# Variants of a minibinder against a response regulator receiver domain

Our target was a response regulator receiver domain-containing protein from Bacteroidota.

Target sequence: MRILIIEDEDLNARRLKRLLEELEPNCEILQIIDTVKDAVSWLNLNNSPDLITMDICLADGVSFSIFDQSIIKCPIIFTTAYDEYTFRAFSNNSVSIEYLMKPIQKDELAASLNKIKLYLGKEDLFPVFNSRNLRGDYK

Starting binder: SDEVYKILLELARLTHEFLLEVAKESEDKKSKKEMDEVGKKVAEEFEGRFNKIYKKLDKFPDELAEMNESGELTIFQILMFNGPERILN

In silico complex, binder last:
């Protein structure tokens, strides 16, 4: 599993790297990136990782600004010091963005990784995107 | 089902709009606390629109649970980041 870490605080990045390596011993941490600018550059110049861990607030802005400057082709686990209440719009038990509060708890990270592994084990899900139901032909 | 997929695409479009609005409103903020406050404000502005979509999805709890356990919902999360038009073209 090829993982990109986007986090601007070194201690948080080191903790997250350690936890990921404990939970996924065969993973490869491709890089740790600390700014929106460098994340956009990396994503536009490299093959997609299998997973991105992304802090919401970075030194040079909110990481969501990446999304109008790069195409994302893999799942993201967001990490944040934000109050969970602030991002309640993302929090629905049925359909939600993967979202972890700092300090990252190993069991919560493991649960999020299990969902990602289900997606990665379904490598033909991109053909589902090409079905009539997903081609943007919805009335 | 086609109905559930249509509702999930609607959610992906709304979520993409929300993410970009937070980014836009945060452009001039200098601290992480100020960025968090923008996120909260924009979330409150979008809450009614999100709740309307979630109410539609509440009609399909078994199908959504099955899609979640299969990893299929992760596709819609990726669409949320890019907007469906940028990926499905």
């Amino acid at each position: 599993m090829r993982i990109l870490i986007i986090e601007d605080e070194d201690l948080n990045a080191r903790r997250l790297k350690r936890l990921l390596e404990e939970l996924e011993p065969n993973c490869e941490i491709l890089q740790i990136i600390d700014t929106v600018k460098d994340a956009v550059s990396w994503l536009n110049l490299n093959n997609s990782p299998d997973l991105i861990t992304m802090d919401i607030c970075l030194a040079d802005g909110v990481s969501f600004s990446i999304f109008d400057q790069s195409i994302i082709k893999c799942p993201i686990i967001f990490t944040t010091a934000y109050d969970e209440y602030t991002f309640r719009a993302f929090s629905n038990n049925s359909v939600s963005i993967e979202y972890l509060m700092k300090p990252i708890q190993k069991d919560e990270l493991a649960a999020s990784l299990n969902k990602i592994k289900l997606y990665l084990g379904k490598e033909d899900l991109f053909p589902v995107f090409n079905s009539r139901n997903l081609r943007g032909d919805y009335k | 089902s086609d109905e559930v997929y249509k509702i999930l695409l609607e959610l992906a479009r709304l979520t993409h709009e929300f993410l970009l609005e937070v980014a836009k409103e945060s452009e001039d903020k200098k601290s992480k606390k100020e960025m968090d406050e923008v996120g909260k404000k924009v979330a409150e502005e979008f809450e009614g629109r999100f709740n309307k979509i979630y109410k539609k999805l509440d009609k399909f709890p078994d199908e959504l649970a099955e899609m979640n356990e299969s990893g299929e919902l992760t596709i819609f999360q990726i669409l949320m980041f890019n907007g469906p038009e940028r990926i499905l073209n």

Nothing was measured at the bench; every structure and every effect on binding was a model's prediction.

## Design 1

We began with three binder mutations: tyrosine 5 to glutamine, phenylalanine 18 to valine and leucine 64 to valine. Tyr5 had touched target Asn133 and Leu134, and Phe18 target Phe90. The predicted interaction lost strength against the starting binder, our current lead. Gln5 met target Phe129 instead, while Val18 stayed on target Phe90, probably covering less of it.

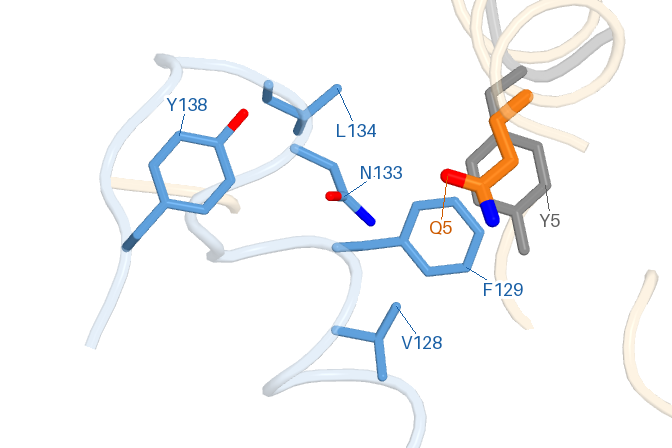
Tyrosine 5 (gray) to glutamine (orange), with target Phe129, Asn133 and Leu134 (blue). Throughout, dashed lines are the polar contacts of just the one model drawn; only those that persist from model to model count as bonds in the text.

## Design 2

Next came histidine 16 to leucine and asparagine 82 to serine. Asn82 had contacted target Ile71 and Ile72, hydrogen-bonding to the latter's backbone. Predicted association was strongly disfavored relative to the current lead. Serine kept the bond but lost the packing, and binder Arg86 lost its bond to target Phe67, perhaps compounding the cost.

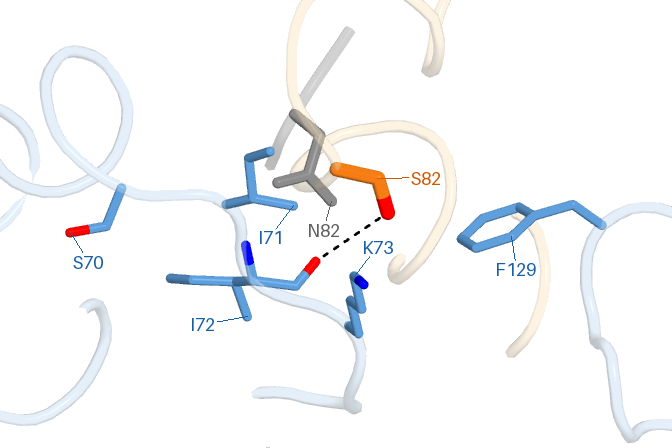
Asparagine 82 to serine, with target Ile71 and Ile72.

## Design 3

Here we had aspartate 2 to tyrosine, glycine 39 to histidine and isoleucine 78 to leucine. Ile78 had rested on target Lys73, Cys74, Pro75 and Tyr119. This binder roughly matched the current lead in predicted binding and was not kept. His39 reached target Phe64, and Leu78 traded target Pro75 for Phe126, plausibly an even hydrophobic exchange.

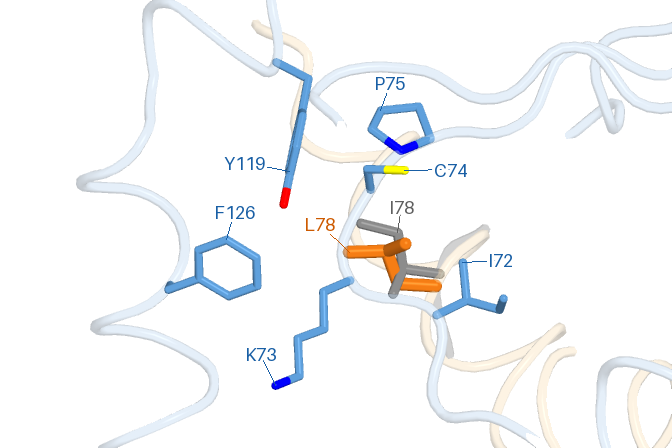
Isoleucine 78 to leucine, with target Pro75, Tyr119 and Phe126.

## Design 4

This design combined alanine 23 to glutamine, serine 70 to aspartate and isoleucine 75 to lysine. Ile75 had lain against target Tyr119 and Phe129. Modelled in complex, it seemed a weaker binder than the current lead. Lys75 touched target Tyr119 and Val128, where a charge may have suited the nonpolar surface poorly.

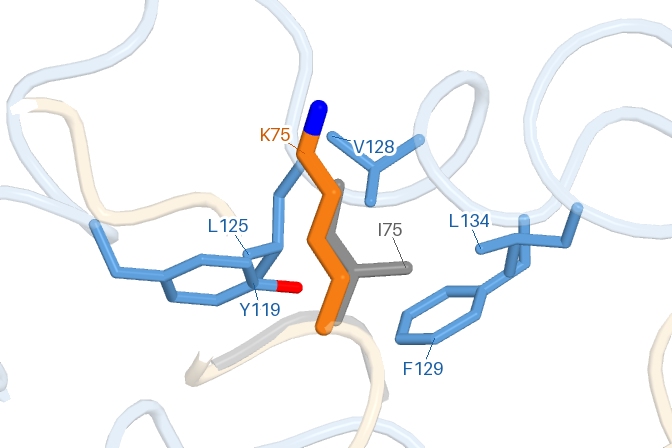
Isoleucine 75 to lysine, with target Tyr119, Val128 and Phe129.

## Design 5

We tried leucine 8 to phenylalanine, alanine 23 to arginine and methionine 35 to arginine. Leu8 had touched target Val95, Ala23 target Phe64 and Ser65, and Met35 target Cys57, Gly61 and Val62. Binding dropped sharply, per the model. The binder could not be placed reliably, so no contacts explained the loss.

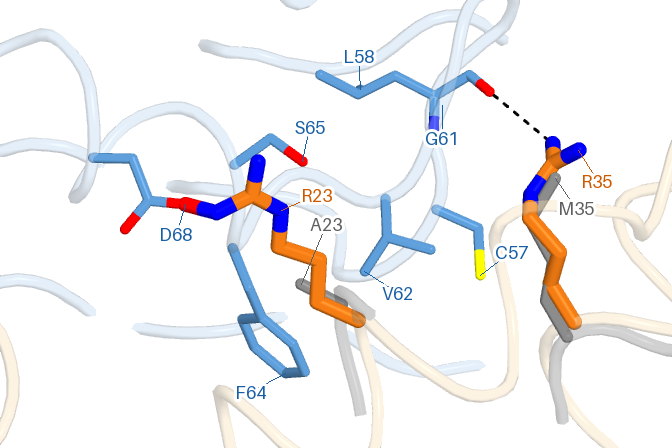
Methionine 35 and alanine 23 to arginine, with target Cys57, Val62 and Phe64.

## Design 6

Then came lysine 6 to glutamate, away from the interface, and phenylalanine 81 to lysine. Phe81 had sat among target Phe67, Ile72, Ile76 and Phe78. The computed interaction weakened against the current lead. Lys81 lost target Ile72, and putting a charge in this hydrophobic cluster was probably costly.

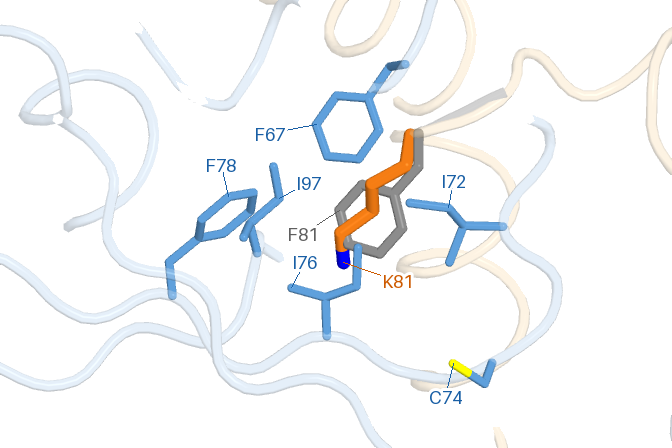
Phenylalanine 81 to lysine, with target Phe67, Ile72, Ile76 and Phe78.

## Design 7

The next pair was aspartate 36 to phenylalanine and isoleucine 75 to phenylalanine. Asp36 had touched target Tyr82, and Ile75 target Tyr119 and Phe129. Predicted association was favored, making this the current lead. Both rings kept those partners, and Phe75 added target Leu125 and Phe126. Either may have helped by burying more nonpolar surface.

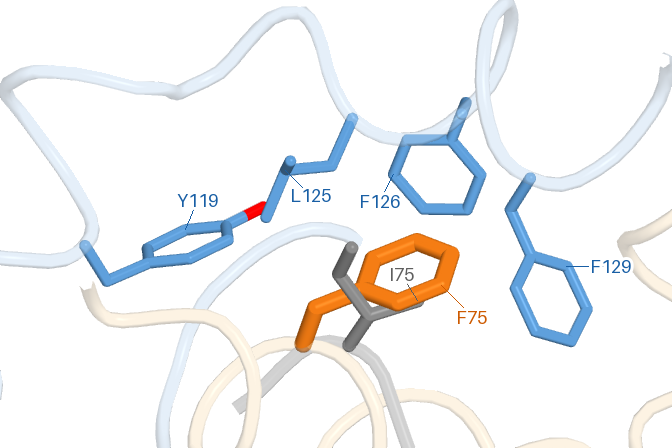
Isoleucine 75 to phenylalanine, with target Tyr119, Leu125, Phe126 and Phe129.

## Design 8

To that we added leucine 8 to phenylalanine, phenylalanine 18 to asparagine and leucine 64 to aspartate. Phe18 had leaned on target Phe90, while both leucines grazed target Val95. This binder greatly underperformed the current lead in predicted binding. No reliable complex emerged; the polar replacements might have disturbed the interface or the binder's fold.

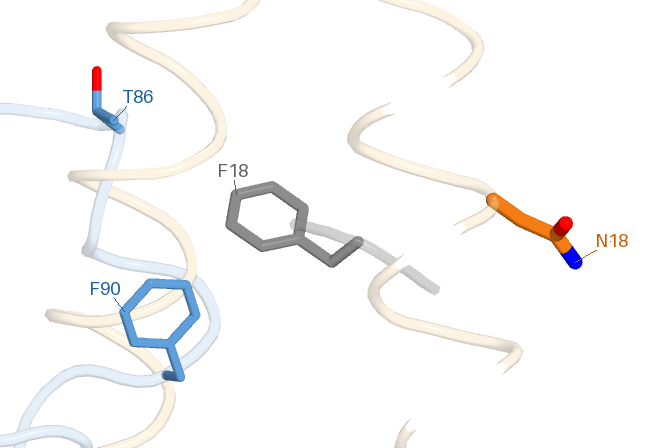
Phenylalanine 18 to asparagine, overlaid on the earlier pose, with target Thr86 and Phe90.

## Design 9

This one carried leucine 8 to valine, leucine 20 to glutamate and phenylalanine 81 to tryptophan. Leu20 had touched target Phe67 and Asp68, and Phe81 its hydrophobic cluster. As modelled, it seemed no different in binding, so the current lead stayed. Trp81 added target Ile97 and a hydrogen bond to the target's Cys74 backbone, perhaps offsetting the contacts Glu20 lost.

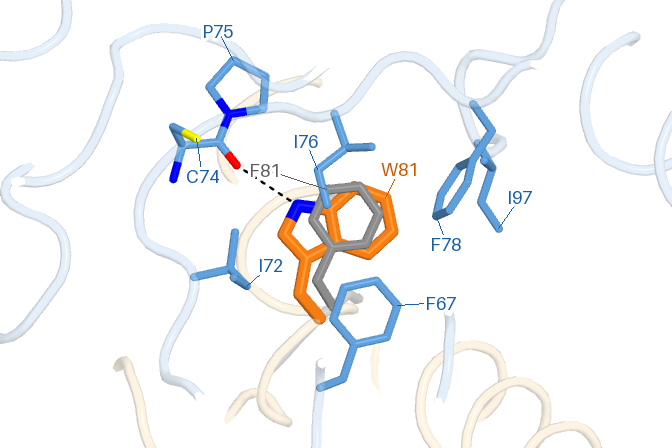
Phenylalanine 81 to tryptophan, with target Phe67, Cys74 and Ile97.

## Design 10

We tried alanine 23 to valine, phenylalanine 36 to methionine and tyrosine 54 to phenylalanine. Tyr54 had touched target Phe90 and Val95, hydrogen-bonding to the former's backbone. Predicted binding dropped. Phe54 kept both neighbors but lacked the hydroxyl for that bond, one possible cause. Val23 and Met36 also retained their partners.

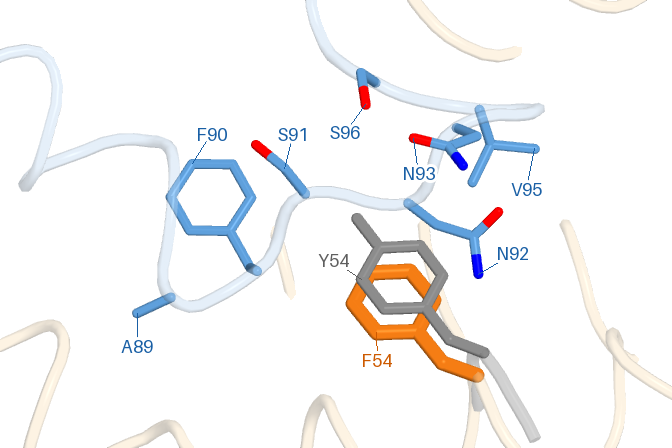
Tyrosine 54 to phenylalanine, with target Phe90, Asn92 and Val95.

## Design 11

Next were threonine 74 to isoleucine, phenylalanine 75 to tyrosine and isoleucine 87 to tryptophan. Thr74 had touched target Pro75 and Tyr119, while Phe75 and Ile87 shared target Phe126. The predicted interaction gained strength, and all three mutations entered the current lead. Ile74 added target Lys115, and Tyr75 hydrogen-bonded to the target's Pro127 backbone, which may have anchored its ring.

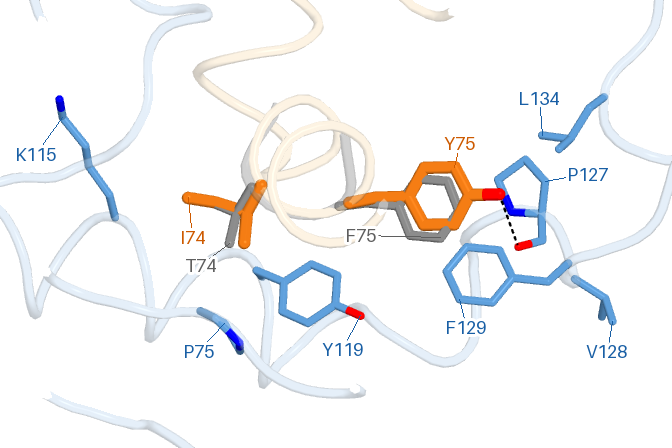
Phenylalanine 75 to tyrosine and threonine 74 to isoleucine, with target Lys115, Tyr119 and Pro127.

## Design 12

Then came glycine 39 to isoleucine, isoleucine 74 back to threonine and phenylalanine 76 to isoleucine. Gly39 had only grazed target Thr86, and Phe76 had no lasting partner. Computed association was favored, so this became the current lead. Thr74 gave up target Lys115, but Ile39 reached target Phe87, plausibly filling space that glycine had left empty.

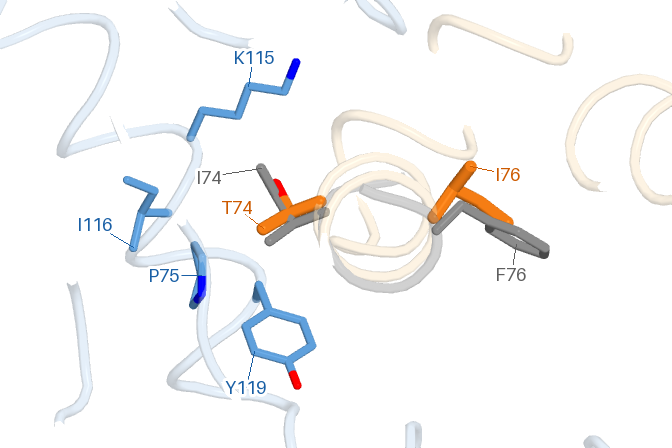
Isoleucine 74 to threonine and phenylalanine 76 to isoleucine, with target Pro75, Lys115 and Tyr119.

## Design 13

Here we had lysine 33 to asparagine and asparagine 89 to arginine. Only Asn89 had even brushed the target, at Asn130. This binder roughly matched the current lead in predicted binding and was set aside. Neither new residue held a contact, probably explaining the indifference.

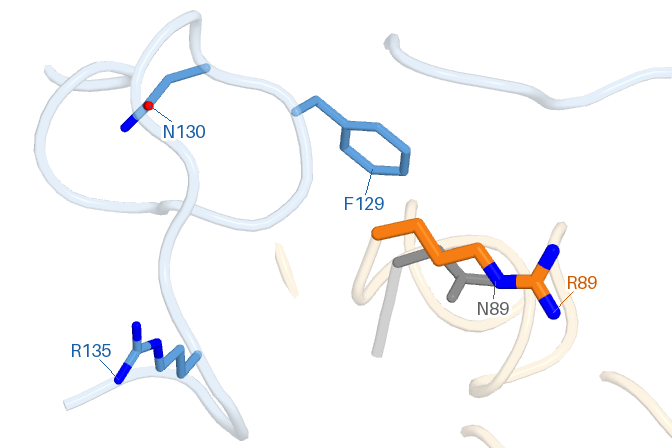
Asparagine 89 to arginine, with target Phe129, Asn130 and Arg135.

## Design 14

This design paired tyrosine 54 to methionine with glycine 71 to alanine. By then Tyr54 touched target Phe90, Asn93 and Val95 and hydrogen-bonded to target Ser96. The modelled variant seemed a weaker binder than the current lead. Met54 kept only Asn93, and closer packing by Ala71 on target Leu118, Tyr119 and Phe126 apparently could not compensate.

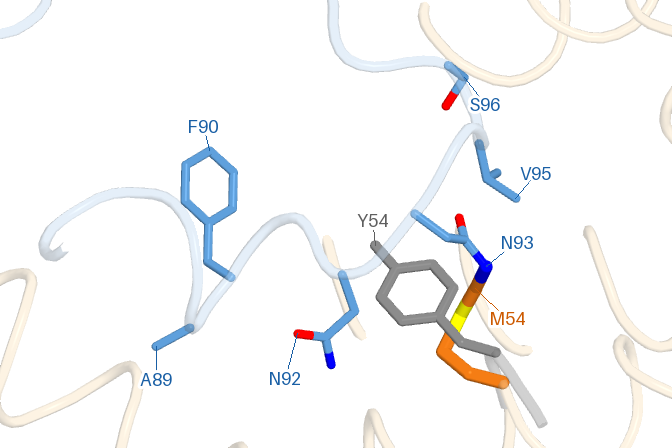
Tyrosine 54 to methionine, with target Phe90, Asn93, Val95 and Ser96.

## Design 15

We tried tyrosine 54 to valine, glycine 71 to tyrosine and asparagine 82 to phenylalanine. Tyr54 and Asn82 had hydrogen-bonded to target Ser96 and Ile72, respectively. Binding fell steeply, per the model. Both bonds vanished and the binder shifted, perhaps pushed by Tyr71 against target Lys115 and Leu118, or by Phe82 against the target's Ile72 loop.

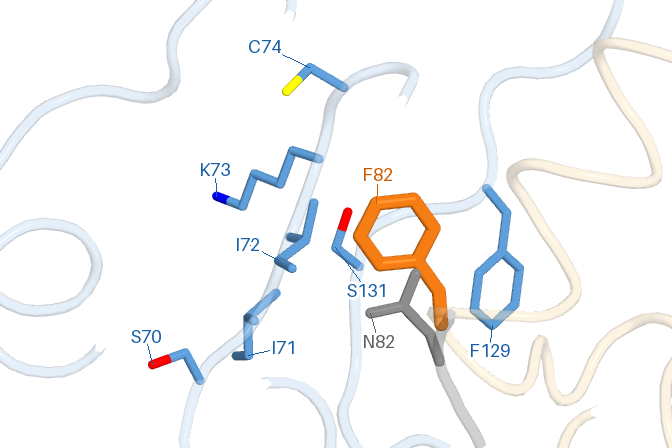
Asparagine 82 to phenylalanine, with target Ile71, Ile72 and Lys73.

## Design 16

This one combined serine 26 to tyrosine, methionine 35 to arginine and phenylalanine 36 to arginine. Ser26 and Met35 had touched the target's Val62 loop, and Phe36 target Tyr82. The predicted interaction lost strength against the current lead. Tyr26 covered more of that loop, but Arg35 left it, suggesting that a charge fitted poorly there.

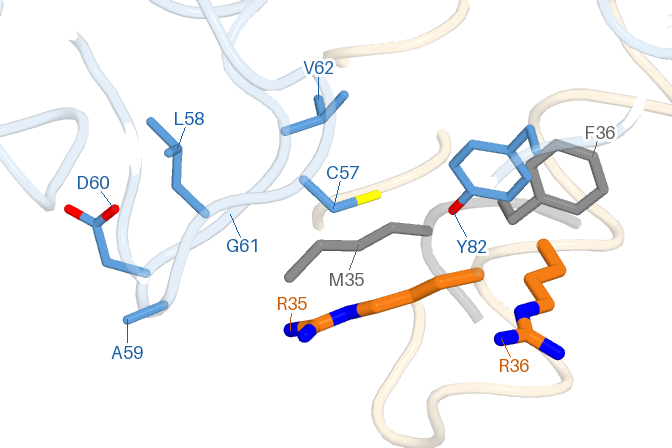
Methionine 35 and phenylalanine 36 to arginine, with target Cys57, Val62 and Tyr82.

## What the predictions favored

Design 12 was the best overall, with far stronger predicted binding than the start. It carried Phe36, Ile39, Tyr75, Ile76 and Trp87.

Final binder: SDEVYKILLELARLTHEFLLEVAKESEDKKSKKEMFEVIKKVAEEFEGRFNKIYKKLDKFPDELAEMNESGELTYIQILMFNGPERWLN

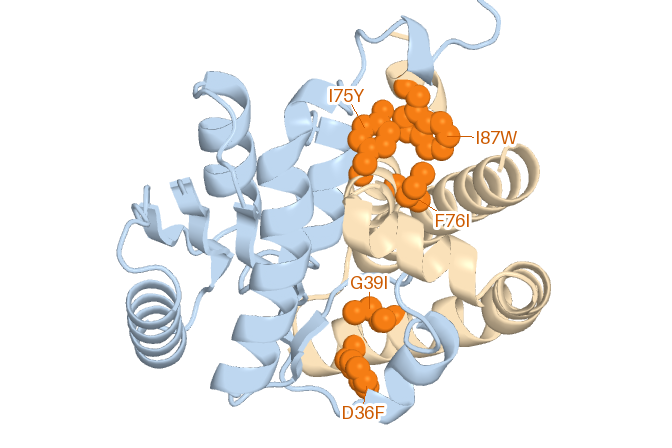
The final complex, with the target pale blue, the binder pale orange and mutated side chains as orange spheres.

So what did this target want? Mutations always came in groups, so each lesson remained an inference. The predictions favored broad hydrophobic coverage: an aromatic at binder position 81 for the cluster around target Phe67, Phe18 against target Phe90, and Met35 along the target's Val62 loop. Gains accompanied a ring at binder position 36 beside target Tyr82, and isoleucine at 39 beside target Phe87.

They also favored side chains that both packed and hydrogen-bonded, namely binder Tyr54, Tyr75 and Asn82. The things to avoid, by these predictions, were positive charges at binder positions 35, 75 and 81, residues larger than alanine at 23, smaller or polar residues at 18 and 64, and replacement of Tyr54 or Asn82.